The site on this EthD domain-containing protein from leotiomyceta poses a problem of mixed chemistry. Its largely helical surface places methionine, isoleucine, proline and phenylalanine side chains among charged and polar ones, so an antibody Fv has to cover the greasy patches without stranding their polar neighbors.

Target sequence: MDSNEQPSRLLAYTIYVYRKPDMDEQSHHHHLEYVNSPIITVLLKKYGAVSYSVTHNDSTSKAAFKRLFPDAPETMMLDYDSVISMIVPNIECIEKMREDPDFMNKFIPDHFNFADMSRSKCSVGWVENYNFLKGT

Starting Fv: VH: EVQLVQSGAEVKKPGASVKVSCKASGYGSPDHQFHWVRQAPGQGLEWIGGIIPGYGNTFYRRKFQGRVTMTADTSTSTVYMELSSLRSEDTAVYYCARNLKGRFALAYWGQGTLVTVSS VL: DVQVTQSPSSLSASVGDRVTITCRSSESASFLFYGDLLSWYLHKPGKAPQLLIYEASKRASGVPDRFSGSGSGTDFTLTISSLQPEDFATYYCQQVYGLHTTFGQGTKVEIK

Computed backbone of the complex, before any changes:
């Protein structure tokens, strides 16, 4: 099938991460902020990604949620330590990024420094975006 | 086609150092990973470490940290491994290997260099 | 360090036999974008190691289709469907962990 017959919908590539065993919550956050995110954001910008975000499900945010929804069953709560969202215009963006030496030599190996790779999960889906903030 | 040609066999005394070279033909990019792997008599393959010449970064197995130095000369497409403070347990065949382009698997291997450490 | 254990350590087999070698790792080899970073090598004394299988199940160029790999996560298998005379060798699995890597202790396949 021919691609690009009309503007493509955006894809969200989402990674659900548990921190590496024996790694505390602050060290995990720090590594993502100062080491991993700087590596991948350079690559994402280079290959035309739309946005990148990291959601930290830390003790502070868990406490705030518990206060707002004290009756929420624990079994309905996801407990990932962080959720990484990459929004890209198409799959070709990811394919080209994978061919960059920095992807293989910097980005991929760094995951073993902060994530429990045996528990990580991924999802891919089309994005419907409702932006209520100015400037987008 | 990628070919890796290593320097010749070495005989050393305990406490000395050895430097093994690995020259790559068909060397298309300094961004490939070069690894060093050894096999002592009667033993299995043991990874020592590696280097990515274009980045200049090295990564060593903890066991060898402090005794091994890996370097590269991109103008001659050659990588080097130097192992110091040699002991009899370091007697082995030392291989260089290069990754398959875009993958982590070690597709290309040198012929091996025998290093013998004896008093 | 990741620990990688092969089973069996050695085996005796005849030409034409089906051979199965297992590899178990202390850490998951699974990674997004690449699948399982687990490779299999053939090694004969006096020769360089030869890549057989990479990313758990992909056959390297020029490797006969009697070699196949399977498994995921921490448990992997190399199968030789019909052993040939040139297949008597030591087989190693190898797991990547970041820029580091670990070989299993090896499985020697000997002629019965």
């Amino acid at each position: 099938m021919d691609s690009n017959e009309q503007p493509s919908r955006l894809l969200a590539y989402t990674i659900y991460v548990y921190r590496k065993p024996d790694m505390d919550e602050q060290s995990h956050h720090h590594h993502l902020e100062y080491v991993n995110s700087p590596i991948i954001t350079v690559l994402l910008k280079k290959y035309g990604a739309v946005s990148y975000s990291v959601t930290h499900n830390d003790s502070t945010s868990k406490a705030a949620f518990k206060r707002l929804f004290p009756d929420a069953p624990e079994t309905m709560m996801l407990d990932y330590d962080s959720v990484i969202s990459m929004i890209v215009p198409n799959i070709e963006c990811i394919e080209k990024m994978r061919e960059d030496p920095d992807f293989m030599n910097k980005f991929i190996p760094d995951h073993f420094n902060f994530a429990d790779m045996s528990r990580s999960k991924c999802s891919v889906g089309w994005v419907e975006n409702y932006n209520f903030l100015k400037g987008t | 086609e990628v070919q890796l040609v290593q320097s010749g066999a070495e005989v050393k005394k305990p406490g000395a150092s050895v430097k093994v070279s690995c020259k790559a033909s068909g060397y298309g990019s300094p961004d490939h990973q070069f690894h060093w792997v050894r096999q002592a008599p009667g033993q299995g393959l043991e990874w020592i470490g590696g280097i990515i010449p274009g980045y200049g970064n090295t990564f060593y197995r903890r066991k060898f940290q402090g005794r091994v130095t890996m370097t590269a000369d991109t103008s001659t497409s050659t990588v080097y491994m130097e192992l110091s403070s040699l002991r009899s347990e370091d007697t082995a065949v030392y291989y260089c290997a290069r990754n398959l382009k875009g993958r982590f698997a070690l597709a290309y291997w040198g012929q091996g260099t025998l290093v013998t450490v004896s008093s | 360090d990741v620990q990688v254990t092969q089973s069996p350590s050695s085996l005796s087999a005849s030409v034409g036999d089906r051979v199965t070698i297992t590899c178990r790792s202390s850490e998951s080899a699974s990674f997004l974008f690449y699948g399982d970073l687990l490779s299999w090598y053939l090694h004969k004394p006096g020769k360089a190691p030869q890549l057989l299988i990479y990313e758990a199940s992909k056959r390297a160029s020029g490797v006969p289709d009697r070699f196949s790999g399977s498994g995921s996560g921490t448990d992997f298998t190399l199968t030789i469907s019909s052993l040939q005379p040139e297949d008597f060798a030591t087989y190693y699995c190898q797991q990547v962990y970041g820029l580091h890597t670990t070989f299993g202790q090896g499985t020697k396949v000997e002629i019965k």

Every structure and binding effect described here is computed, not measured. Numbering is sequential along each chain, and residues without a heavy-chain or light-chain label belong to the target. Each variant is built on the best design so far, the template.

The first variant combines heavy-chain Y55D with light-chain F31G. The CDR-H2 tyrosine hydrogen-bonds to D102 and lies against N105 and K106, while the CDR-L1 phenylalanine contacts I108, H111, F112 and M117. The pair is predicted to stabilize the complex and becomes the template. The aspartate only grazes K106, and the glycine M117, but heavy-chain F104 gains P109 and light-chain A29 gains F112. Removing bulk may let the loops settle differently, though neither mutation can be credited alone.

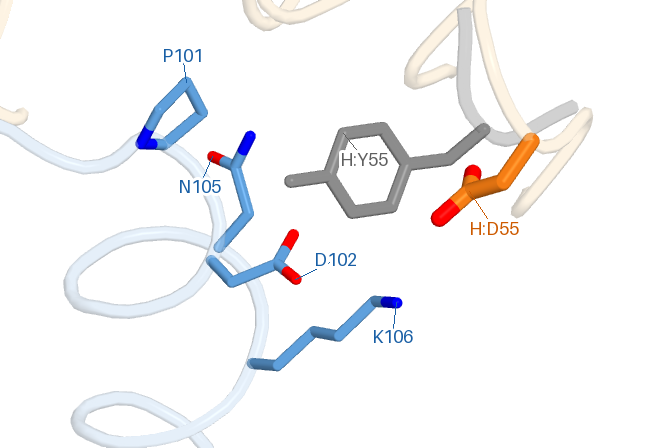
Heavy-chain Y55D, with the old side chain gray, the new one orange, and target P101, D102, N105 and K106 blue. Dashes in these pictures mark polar contacts in a single prediction; some don't hold up in repeat predictions, and the text doesn't count them.

Light-chain S30W and Y97V replace a serine that brushes M117 and a CDR-L3 tyrosine resting on F112. They are predicted to be tolerated, without gain, so the template stays. The tryptophan reaches C122 and the valine keeps F112, suggesting that this latter contact does not need a ring.

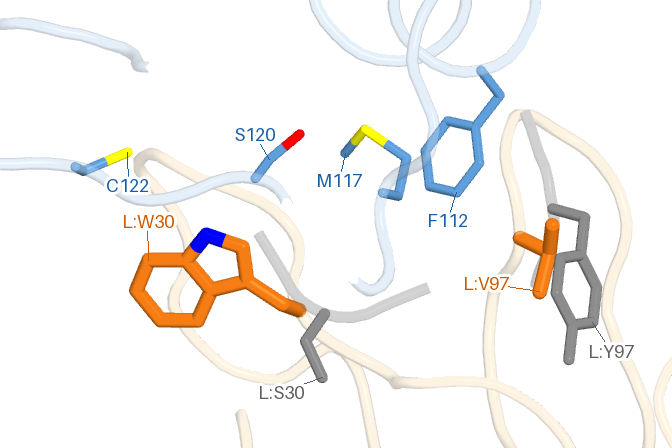
Light-chain S30W and Y97V near target F112, M117, S120 and C122.

In CDR-L3, light-chain G98V and L99K alter a glycine skimming P109 and F112 and a leucine lying on P109. The calculation neither favors nor disfavors them. Valine takes over P109, lysine meets F112, and heavy-chain R103 forms a salt bridge with E99. Heavy-chain F104 loses I108 and P109, however, so gains and losses may cancel.

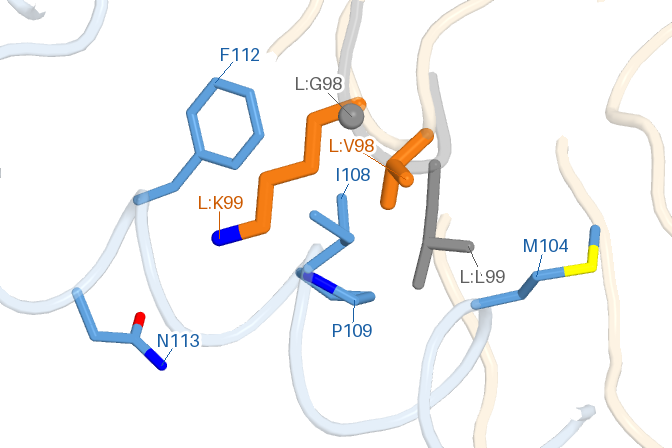
Light-chain G98V and L99K by target M104, I108, P109, F112 and N113, with the old binder superposed on the new pose.

Light-chain A29F enlarges a CDR-L1 alanine that touches F112. It is expected neither to help nor to hurt. The ring spans F112 and M117, and light-chain S30 makes a backbone hydrogen bond with M117. Again heavy-chain F104 leaves I108 and P109, which may offset the added burial.

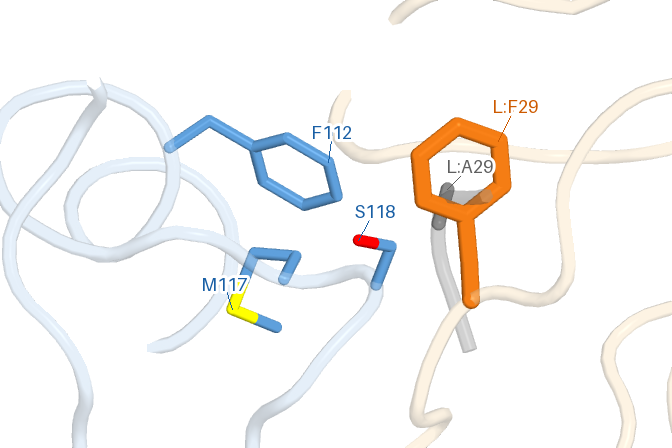
Light-chain A29F beside target F112, M117 and S118.

Heavy-chain G102H, at a CDR-H3 glycine that scarcely reaches M104, comes with light-chain L99Y, at the leucine on P109. Predicted stability is essentially unchanged. The histidine lies against E99 without a hydrogen bond and the tyrosine keeps P109, while light-chain F33 loses its packing against R98. This looks like an exchange of comparable contacts.

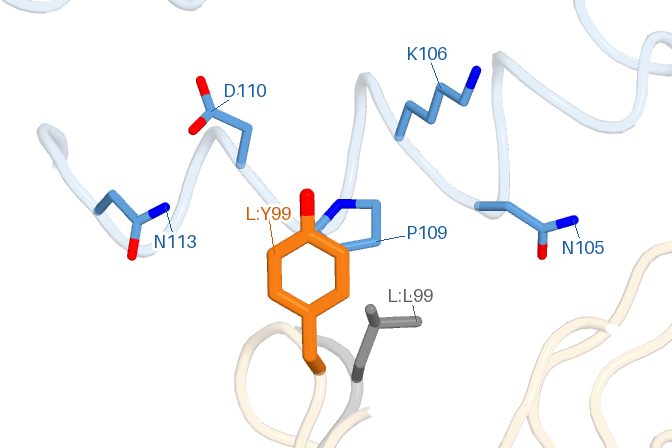
Light-chain L99Y with target N105, K106, P109, D110 and N113.

Light-chain L32I and Y34F are conservative CDR-L1 mutations at residues touching C122 and I108, respectively. The pair is predicted to be tolerated but brings no advantage. Isoleucine adds I15, and phenylalanine adds R98, F103 and M104, while light-chain F33 again gives up packing on R98. The tyrosine hydroxyl seems dispensable, and touching more residues need not make a better design.

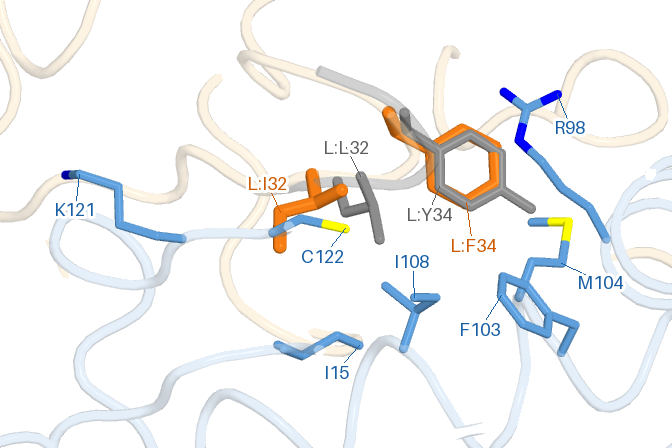
Light-chain Y34F and L32I among target I15, R98, F103, M104, I108 and C122.

Heavy-chain I52V trims a CDR-H2 side chain that sits against N105. The calculation is indifferent to it. Valine holds the same contact, so the extra carbon of isoleucine probably contributes little.

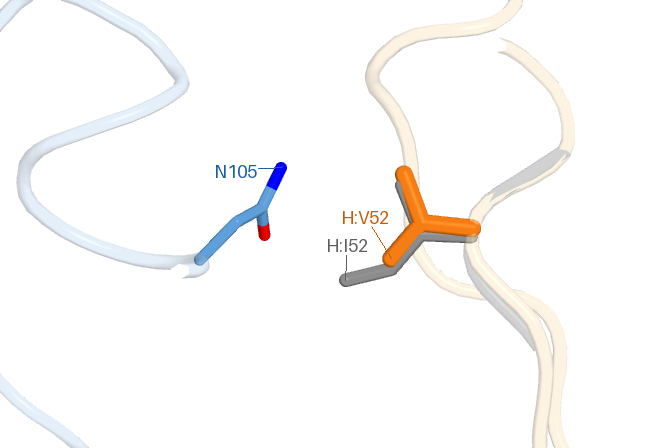
Heavy-chain I52V next to target N105.

Heavy-chain G102Q, made alone, gives a side chain to the glycine at the edge of M104. It is predicted to be advantageous and is carried forward. The glutamine lies along E99 and hydrogen-bonds to the R98 backbone. Light-chain L32 also picks up H111 and M117, although heavy-chain F104 loses I108. A flexible amide may find a polar partner here more readily than the histidine ring does.

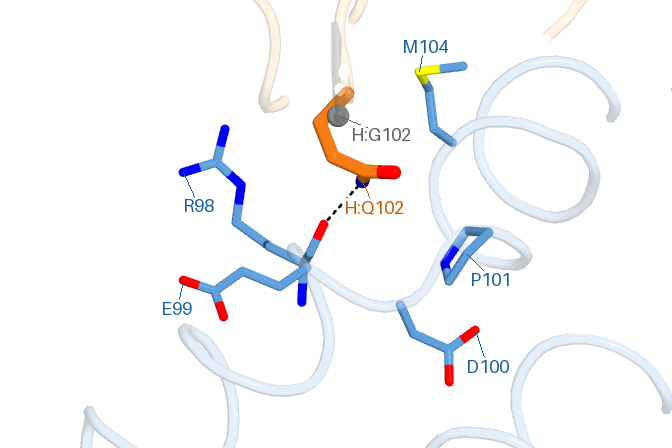
Heavy-chain G102Q alongside target R98, E99, D100, P101 and M104.

Heavy-chain S29F changes a CDR-H1 serine with no consistent target contact, and light-chain S30K changes one that just skims F112 and M117. Together they are favored by the calculation and enter the template. The lysine lies across M117 and S118, whereas the phenylalanine still has no lasting contact. Heavy-chain F104 recovers I108, and heavy-chain Q102 loses its bond to R98. The long lysine side chain plausibly covers the target loop better, but an indirect effect of the phenylalanine on CDR-H1 cannot be excluded.

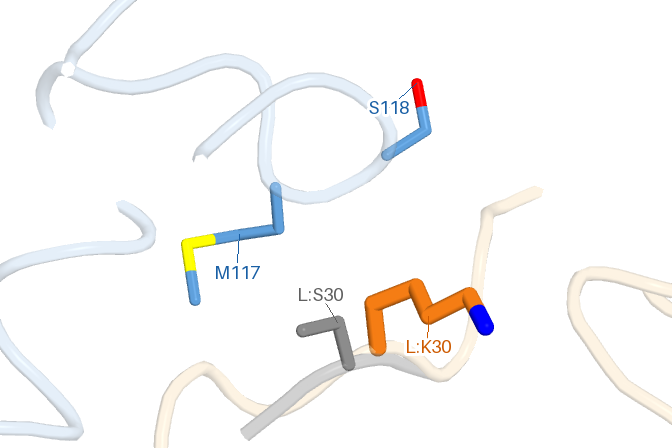
Light-chain S30K with target M117 and S118.

Heavy-chain Q102S and A107G shrink two CDR-H3 residues, the glutamine on E99 and an alanine with no persistent target contact. This variant is predicted to be about as stable as the template. Serine hydrogen-bonds to E99, perhaps making up for the lost packing, and the glycine remains unengaged.

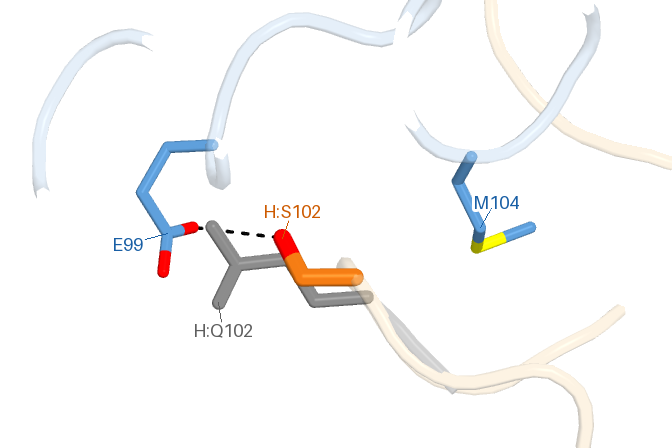
Heavy-chain Q102S near target E99 and M104.

Heavy-chain Q33M replaces a CDR-H1 glutamine that contacts M104 and hydrogen-bonds to N105. The mutation is predicted to be tolerated. Methionine rests against both residues without the bond, so similarly sized nonpolar packing appears to be an even trade.

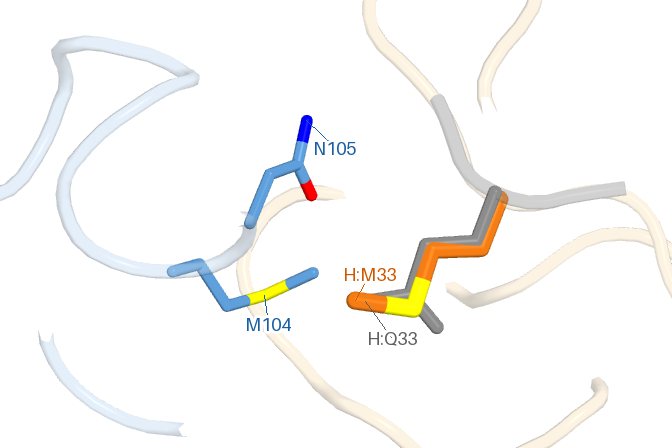
Heavy-chain Q33M beside target M104 and N105.

Heavy-chain Q102S by itself shortens the glutamine lying on E99. It is expected to make no appreciable difference. The serine again bonds to E99, consistent with a position that accepts either a short hydroxyl or a longer amide.

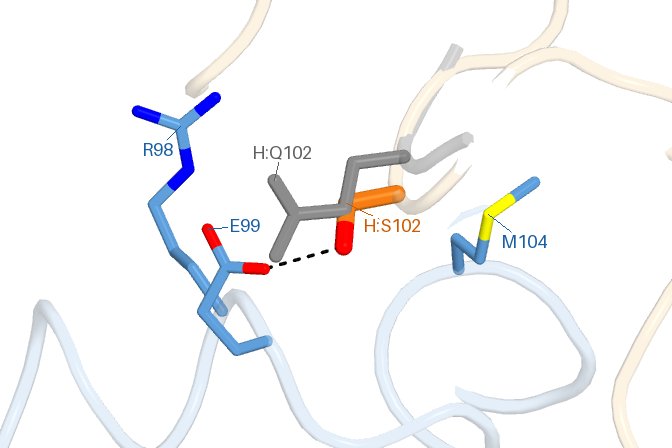
Heavy-chain Q102S with target R98, E99 and M104.

Light-chain L99K, now on its own, puts a charge in place of the leucine on P109. The predicted effect is neutral. Lysine preserves that contact, presumably through its methylene groups, much as tyrosine does with its ring.

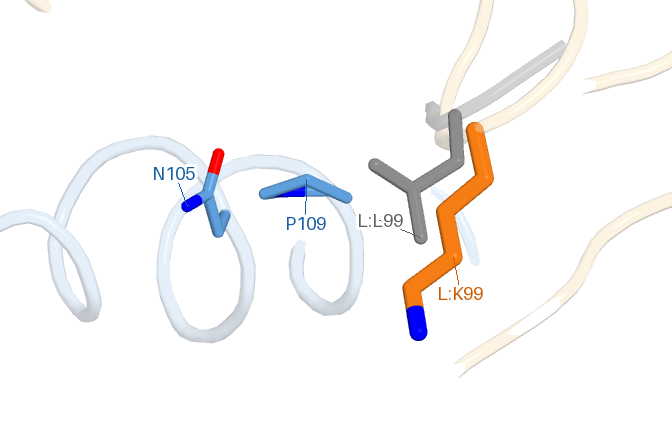
Light-chain L99K by target N105 and P109.

Light-chain K30R exchanges the lysine on M117 and S118 for another long, basic residue. The calculation has no clear preference between them. Arginine keeps M117 and hydrogen-bonds to the S118 backbone, a bond that may do little more than replace one to water.

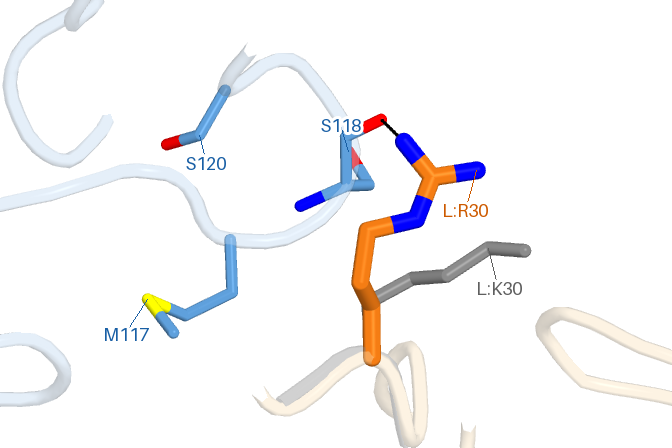
Light-chain K30R near target M117, S118 and S120.

Heavy-chain D31S is paired with light-chain G98H. The CDR-H1 aspartate touches P101 and bonds to N105 through its backbone, while the glycine lies just within reach of P109 and F112. The combination is predicted to destabilize the complex and is not kept. Serine retains both contacts, and histidine meets P109 and F112 and hydrogen-bonds to N113, but heavy-chain F104 loses I108. Crowding by the histidine or loss of the negative charge could be responsible; the contacts alone do not settle it.

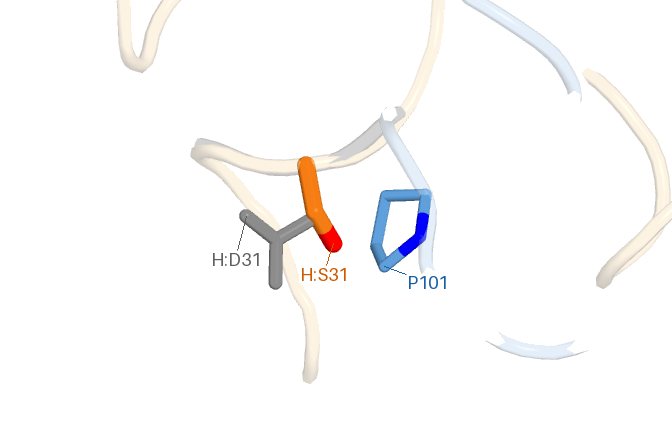
Heavy-chain D31S beside target P101.

The best design of the series carries heavy-chain S29F, Y55D and G102Q with light-chain S30K and F31G. The calculation favors it over the starting Fv by a large margin, and its interface is modelled with confidence.

Final Fv: VH: EVQLVQSGAEVKKPGASVKVSCKASGYGFPDHQFHWVRQAPGQGLEWIGGIIPGDGNTFYRRKFQGRVTMTADTSTSTVYMELSSLRSEDTAVYYCARNLKQRFALAYWGQGTLVTVSS VL: DVQVTQSPSSLSASVGDRVTITCRSSESAKGLFYGDLLSWYLHKPGKAPQLLIYEASKRASGVPDRFSGSGSGTDFTLTISSLQPEDFATYYCQQVYGLHTTFGQGTKVEIK

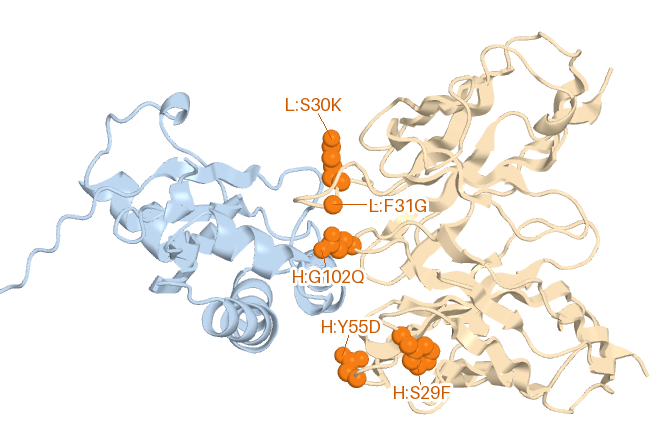
The whole final complex, with the target pale blue, the binder pale orange, and side chains that differ from the start as orange spheres.

Against this target, the predictions favor a hydrophobic center with a polar rim. At the center, heavy-chain F104 covers M104, I108 and P109. Light-chain L32, F33 and Y34 converge on I108, with the first two also reaching I15, and the backbone of the phenylalanine bonding to R98. Light-chain Y97 and L99 cover F112 and P109, and seem to need only some nonpolar surface. Heavy-chain D31, Q33 and I52 surround N105, where methionine can stand in for the glutamine and valine for the isoleucine.

At the rim, the favored design has glutamine at heavy-chain 102 beside E99, with serine predicted to do as well. It places a long, basic side chain at light-chain 30 along M117 and S118, glycine at light-chain 31, and aspartate at heavy-chain 55, which forms a salt bridge with K106 in the final model. The evidence for a benefit from these last three, as from heavy-chain F29, comes only from paired mutations.

The predictions argue against restoring the rings at heavy-chain 55 and light-chain 31 together, and against combining heavy-chain D31S with light-chain G98H. They also give little reason to add aromatic bulk to the light-chain loops simply to touch more of the target, since contacts gained there tend to come with others lost.